Interviewer: The target is a transcriptional regulator from Pallidibacillus thermolactis, possibly just one domain of it. Its sequence is: MRLLHMTKEERKKCIKNVEKHFRNYNNYKISLSNLERQLSIASSDNPRYYSPPHSNKHSSEKFIKSEIEFMKMLIETIDKALTELSDIEREFVQYRYFNKWTVNKTALEMGYSEKAIFTIRNQVMDKLIIGLGSLSFMQ

The starting minibinder, 93 residues long, is: NSVSPDVIDDDLLWDIAEALDDAGLSKEAEIFLENREAMEDDGAKGLAEILAGVDREAALAVIEDLRSDEDEKARAFAERLAEEYERKRRELA

Structure prediction before any mutation:
């Protein structure tokens, strides 16, 4: 959806989705690491590992590989979107979403009023809605 | 007052600031943001006092924006805000 055609309600919804993805960015990295370990186990010929009933190795590997590709897509999309931000805007994202600092702590660390932080947030969100593409509409 | 909406977390803070800005109340948004610490556990009452000083149509637009929010915390805050706003308006009458 283009920003020119986005309603205020649609924008608010997209912002909530963007925030959800950015708050979960580190969790996506952890999930990817776990899935890669699970793939290593599922692809092993070592009979010591338990296999779920009724699954075969090829079905489990295919499912795990699909989930890996999805997690990689999420992480790469966020990484690419971050390259479009200014240094100040990336600092805001780091503190608010990756460090999970409060608005007050973020403002103090960056040397801005909370009003200025609100303005920076709006600029960030305009860019990230575009940068995340279809992910900004996913619930 | 045992209403959880009196505790304004950062997500609710953004919803409130955006509603004020959308209603053309950018100065009131700044006042709210700069003084919310002094409001402590009574943020709805504090905002209602600010809104009592603006055009009624704009104040009601803010309340309605928050009432229509998908976030349950924003809707609960909106109901508390509406109660405090009407109470304050009656006091000034």
């Amino acid at each position: 959806m283009r920003l020119l055609h986005m309603t205020k309600e649609e924008r608010k919804k997209c912002i909530k989705n963007v925030e959800k993805h950015f708050r979960n960015y580190n969790n996506y990295k952890i999930s990817l690491s776990n899935l890669e370990r699970q793939l290593s186990i599922a692809s092993s010929d070592n009979p010591r590992y338990y296999s779920p009933p009724h699954s075969n190795k090829h079905s489990s590997e295919k499912f795990i590989k699909s989930e890996i590709e999805f997690m990689k897509m999420l992480i790469e999309t966020i990484d690419k979107a971050l390259t479009e931000l200014s240094d100040i805007e990336r600092e805001f994202v780091q503190y608010r979403y990756f460090n999970k600092w409060t608005v007050n702590k973020t403002a103090l660390e960056m040397g801005y009023s909370e009003k200025a932080i609100f303005t920076i947030r709006n600029q960030v969100m305009d860019k990230l809605i575009i940068g995340l593409g279809s992910l900004s509409f996913m619930q | 007052n045992s209403v959880s909406p009196d505790v304004i977390d950062d997500d609710l803070l953004w919803d409130i600031a955006e509603a004020l800005d959308d209603a053309g109340l950018s100065k009131e948004a700044e006042i709210f943001l700069e003084n919310r610490e002094a409001m402590e556990d009574d943020g709805a009452k504090g905002l209602a006092e600010i809104l009592a000083g603006v055009d009624r149509e704009a104040a009601l637009a803010v309340i309605e924006d928050l009432r229509s929010d998908e976030d349950e915390k924003a809707r609960a805050f909106a109901e508390r805000l509406a109660e405090e706003y009407e109470r304050k308006r009656r006091e000034l009458a």

What is the site like?

Designer: It is mostly helical and rich in positive charge, including the target's K8, K12, R96, K115 and R121, with nonpolar surface at V103 and F118. The binder meets it mainly through its first two helices. Every structure and outcome here is a computed prediction, not an experimental measurement.

Interviewer: The first round mutates E to L at position 30 of the binder. How would you characterise the effect?

Designer: Unfavourable: predicted binding suffers. The binder's E30, in helix 2, rests against the target's K115, and so does leucine. Losing a negative charge near lysine may be the cost in this setting. The starting design remains the running best.

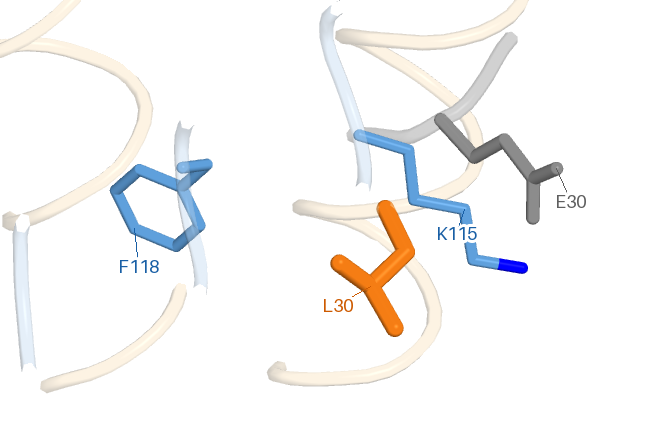
E to L at position 30 beside the target's K115 and F118, with the old side chain gray, the new one orange and target residues blue. The close-ups each come from a single predicted structure, whose polar contacts are dashed; the discussion ignores those that don't recur across predictions.

Interviewer: Take D to I at position 10 with L to I at position 13. Beneficial, detrimental or neutral?

Designer: Strongly detrimental, the prediction says. In helix 1, D10 forms a salt bridge with the target's R96, lies against T102 and V103, and hydrogen-bonds to V103's backbone. The binder's L13 also touches V103. The variant has no reliable placement, and the blame can't be divided.

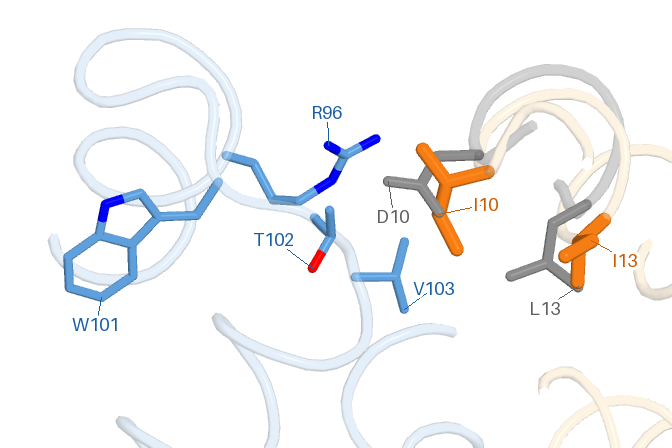
D to I at position 10 and L to I at position 13, laid onto the earlier pose, near the target's R96, T102 and V103.

Interviewer: What would you anticipate from D to F at position 10 alone?

Designer: A large decline in predicted binding, with no dependable pose. Phenylalanine can neither pair with the target's R96 nor accept the backbone hydrogen bond, which suggests this spot wants a small acidic group.

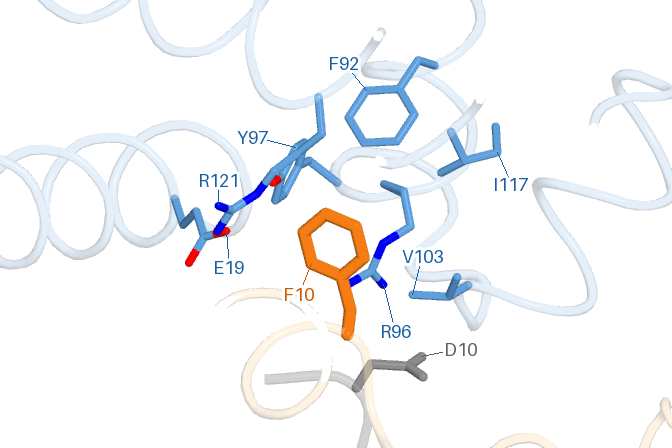
D to F at position 10, with target residues including R96, Y97 and V103.

Interviewer: Which way does binding move with D to G at position 10 and E to R at position 70?

Designer: Sharply downward in the prediction, and the placement is uncertain. Glycine removes the aspartate side chain altogether. The binder's E70, in a loop, only grazes the target's K13, though an arginine there might be repelled.

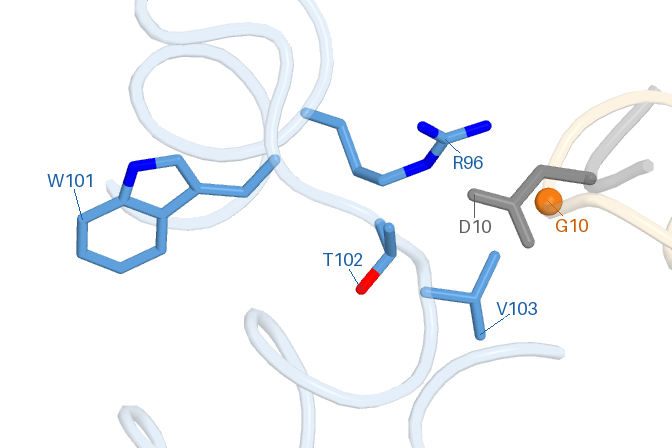
D to G at position 10, near the target's R96, T102 and V103.

Interviewer: With D to A at position 10 and E to D at position 34, does the binder hold on differently?

Designer: Yes, it is predicted to lose hold. Alanine just brushes the target's R96 and V103, without the salt bridge or hydrogen bond. Position 34, in helix 2, goes from no steady contact to grazing the target's K115, which seems little compensation.

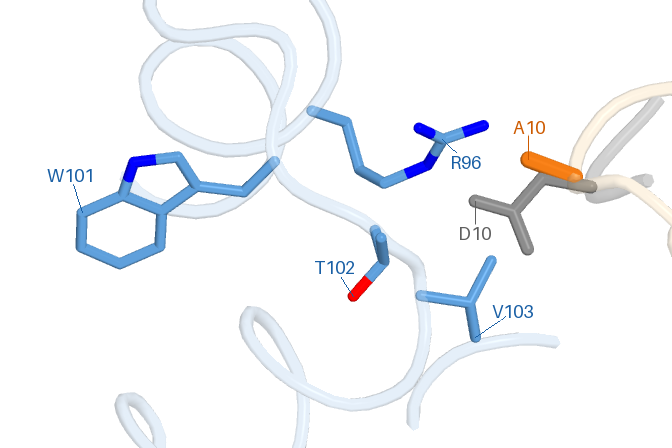
D to A at position 10, with the target's R96, W101, T102 and V103.

Interviewer: How would you describe D to A at position 10 paired with E to Y at position 70?

Designer: Unfavourable: predicted binding weakens, and no clear pose emerges. Tyrosine's share is unknown, but every variant lacking the binder's D10 has fared worse, pointing to its polar contacts as an anchor.

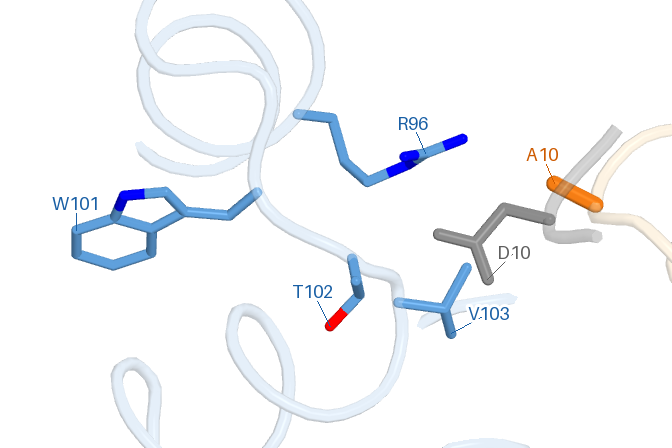
D to A at position 10, beside the target's R96, T102 and V103.

Interviewer: Which label fits D to L at position 21 with L to N at position 33?

Designer: Detrimental, by a wide predicted margin. The binder's D21, in helix 1, skims the target's F118, while L33, in helix 2, leans on K115. The variant has no trustworthy pose, so the contacts can't say which mutation matters.

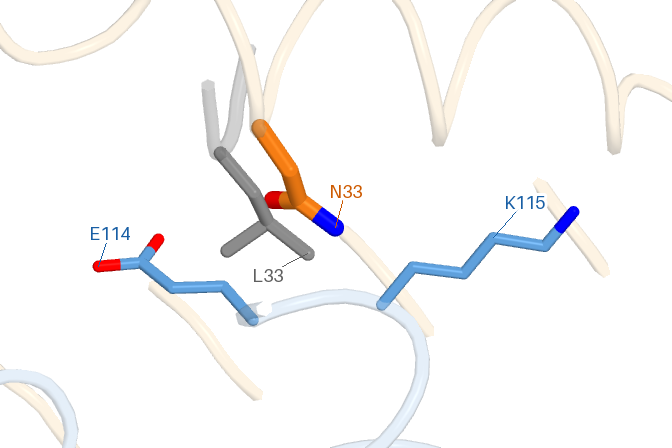
L to N at position 33, near the target's E114 and K115.

Interviewer: What do you expect from D to Q at position 15 and L to Q at position 33?

Designer: A decline in computed binding, again without a settled pose. Neutral glutamine can't keep the salt bridge from the binder's D15 to the target's K16, and leucine's contact with K115 may also be disturbed. The starting design is still the running best.

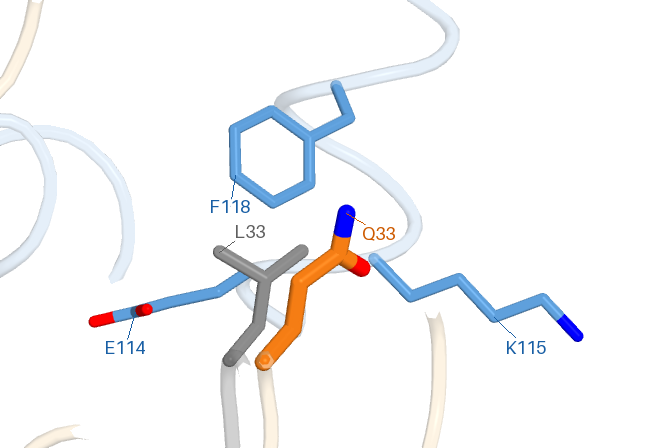
L to Q at position 33, with the target's E114, K115 and F118.

Interviewer: In what direction does W to I at position 14 move binding?

Designer: Upward, as predicted. The tryptophan, in helix 1, spans the target's V103, I117, F118 and R121, while isoleucine touches just F118 and R121. The binder's L13 shifts from V103 to F118, and L33 reaches F118 too. The smaller side chain may let its neighbours gather around that ring. This becomes the running best.

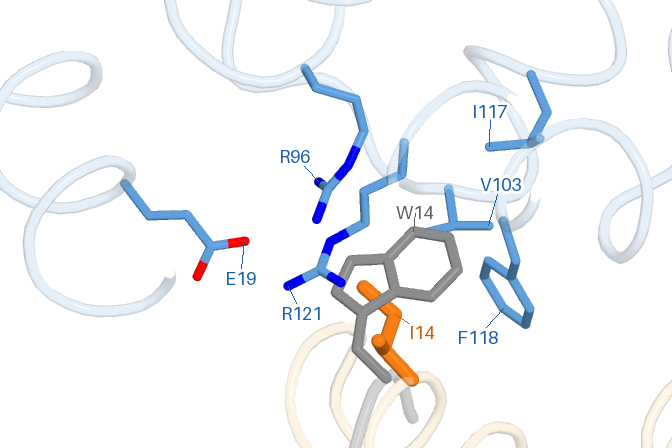
W to I at position 14, with target residues including V103, I117, F118 and R121.

Interviewer: Do A to R at position 38 and E to G at position 40 alter the hold?

Designer: Not really; it is predicted to be about the same. Neither position, in helix 2 and the following loop, touches the target steadily before or after. They aren't carried forward.

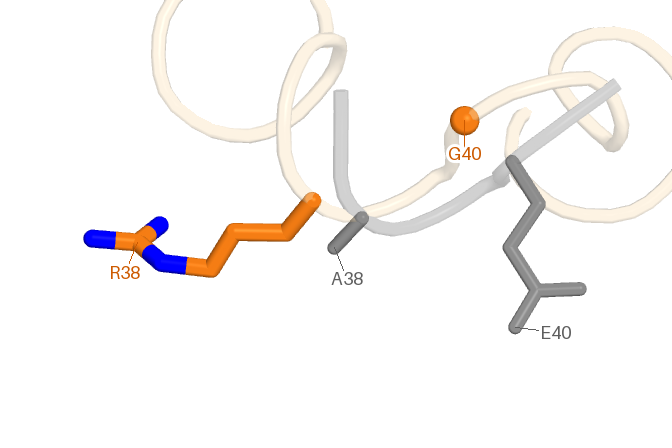
A to R at position 38 and E to G at position 40, with no target residue close enough to draw.

Interviewer: What is the effect of L to T at position 13 with E to L at position 18?

Designer: Very unfavourable: predicted binding suffers badly. In the running best, L13 lies against the target's F118, and E18, also in helix 1, forms a salt bridge with R121. The pair gives up both nonpolar bulk and a charge. Either could matter, and no reliable pose remains.

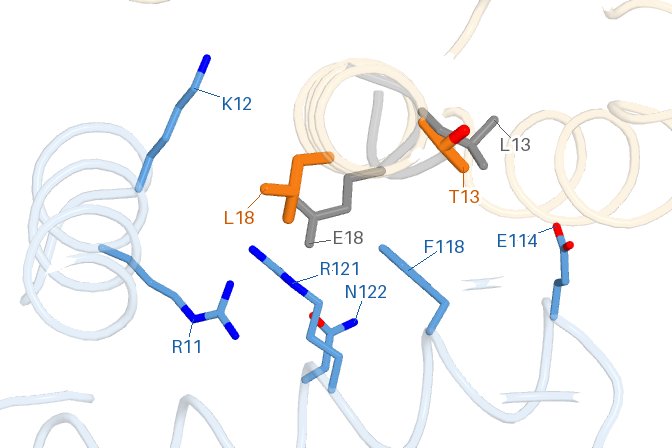
L to T at position 13 and E to L at position 18, with target residues including K12, F118 and R121.

Interviewer: How would you label E to I at position 18 with D to T at position 65?

Designer: Strongly detrimental in the prediction. Isoleucine only brushes the target's R121, where glutamate had a salt bridge. In helix 4, D65 bridges to the target's K8 and K12, but threonine makes no steady contact. The binder's E30 gains a bridge to K115, apparently too little to offset the lost charges.

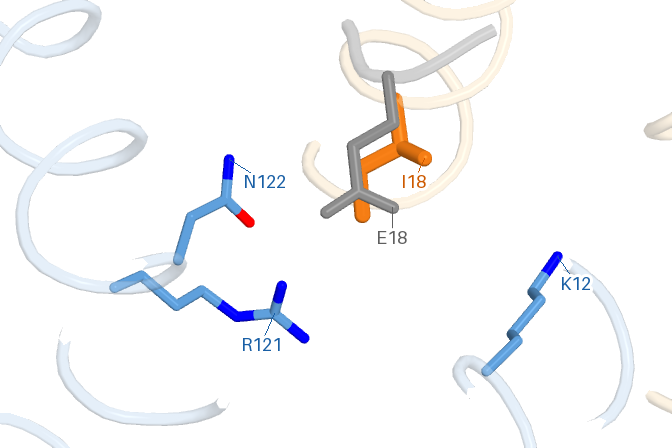
E to I at position 18, near the target's K12, R121 and N122.

Interviewer: What would you anticipate from N to S at position 1 and A to F at position 17?

Designer: A predicted improvement. In helix 1, the alanine touches the target's F118, while phenylalanine reaches K115 as well, and the binder's E30 gains a salt bridge to that lysine. Position 1 makes no steady contact either way, so the larger ring is the likelier cause, though it isn't tested alone. Both mutations join the running best.

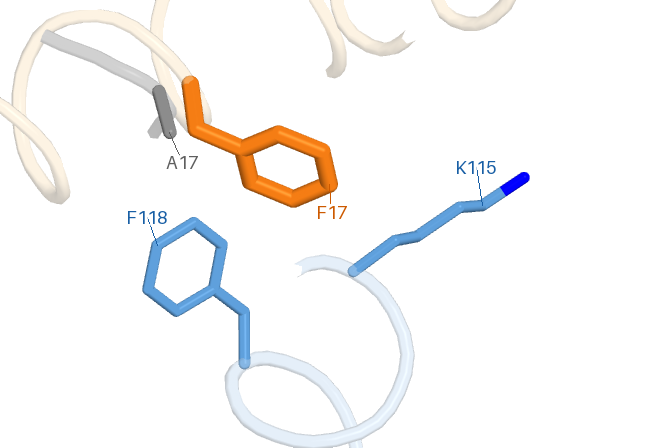
A to F at position 17, beside the target's K115 and F118.

Interviewer: Where do E to R at position 30 and D to E at position 65 take binding?

Designer: Downward, by the prediction. E30 had packed against and paired with the target's K115; arginine, perhaps repelled, makes no steady contact. Position 65 loses its bridge to the target's K8 despite keeping its charge, so side-chain length may matter there.

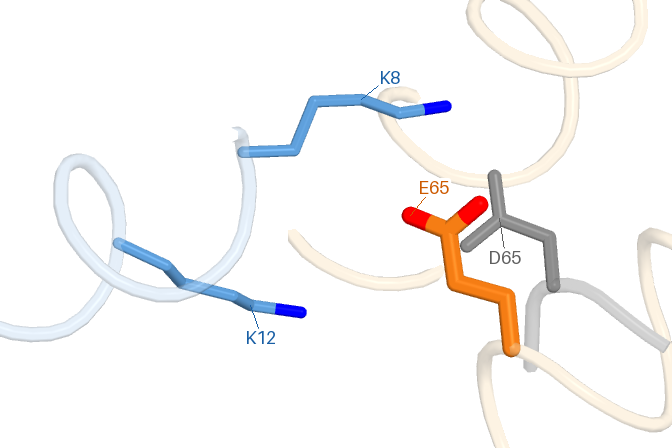
D to E at position 65, near the target's K8 and K12.

Interviewer: Does S to G at position 26 change the grip?

Designer: Not really; predicted binding is much as before. This helix 2 position has no steady target contact with either residue. The running best keeps serine.

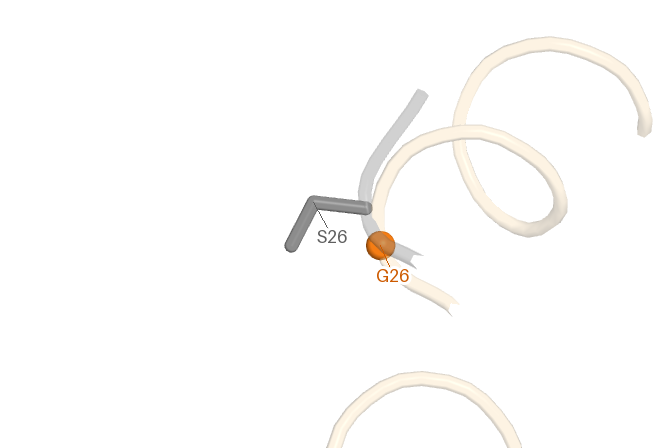
S to G at position 26, with no target residue near enough to draw.

Interviewer: Characterise I to D at position 14 together with D to E at position 65.

Designer: Very unfavourable for predicted binding. Aspartate gains salt bridges to the target's R96 and R121, but leaves F118 and sits near the like-charged E19. Position 65 trades its bridge to K8 for a glancing touch on K12. The binder's L13 gains contact with V103, while F17 loses K115. New salt bridges apparently don't make up for those losses.

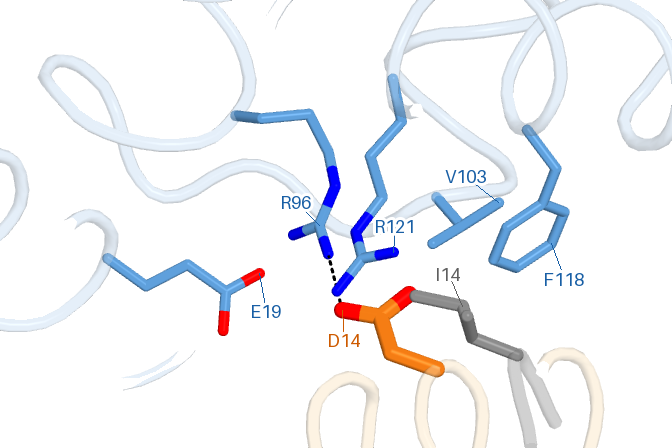
I to D at position 14, with the target's E19, R96, V103, F118 and R121.

Interviewer: And E to L at position 30 with L to G at position 33: beneficial, detrimental or neutral?

Designer: Beneficial, with a large predicted gain. L30 rests on the target's K115 without the salt bridge. G33 gives up contact with K115 and F118 and only grazes E114. Meanwhile the binder's F17 reaches E114, E18 meets K8, and L13 returns from F118 to V103. Removing bulk at 33 may let the interface resettle. Leucine at 30 fared worse alone in the starting design, so context appears to matter, and neither mutation gets sole credit. This becomes the running best.

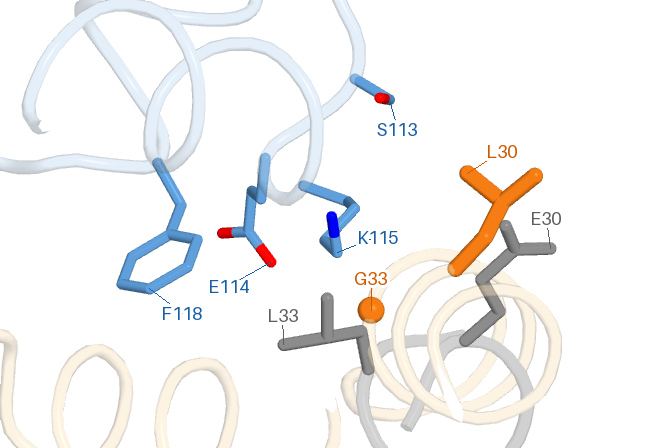
E to L at position 30 and L to G at position 33, near the target's S113, E114, K115 and F118.

Interviewer: Which design comes out best overall?

Designer: That last one, which carries S1, I14, F17, L30 and G33. It has a confidently modelled interface and far better predicted binding than the start. Its sequence is: SSVSPDVIDDDLLIDIFEALDDAGLSKEALIFGENREAMEDDGAKGLAEILAGVDREAALAVIEDLRSDEDEKARAFAERLAEEYERKRRELA

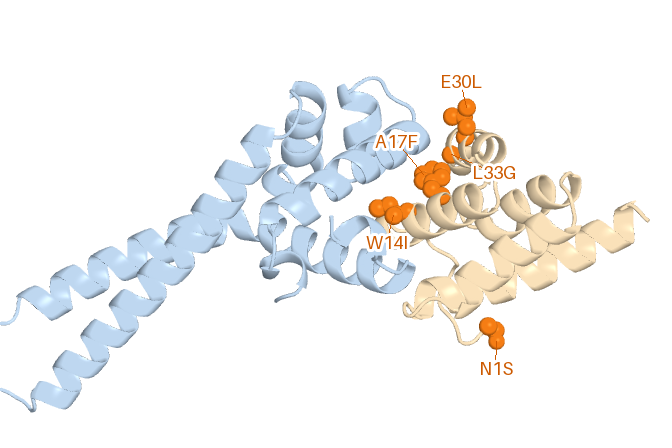
The final complex, with the target pale blue, the binder pale orange and side chains that differ from the start as orange spheres.

Interviewer: So what does this target want from a binder?

Designer: The predictions favor a nonpolar core edged with acids. Keep aspartate at binder position 10, for the target's R96 and the backbone of V103. Cover the target's V103, F118 and K115 with leucine at 13, isoleucine rather than tryptophan at 14, and phenylalanine at 17. Leucine at 30 is favored when accompanied by glycine at 33.

Around that core, the final model pairs the binder's D15, E18 and D69 with the target's K12, D22 and D65 with K8, D21 with K115, and R36 with E114, though none of these is tested alone.

Avoid replacing D10. Variants with an acid at 14, a nonpolar residue at 18 or 21, arginine at 30, an amide at 33 or a substitute for D65 are also disfavored, although each came with another mutation. Changes at 26, 38 and 40, which make no steady contact, leave predicted binding about the same.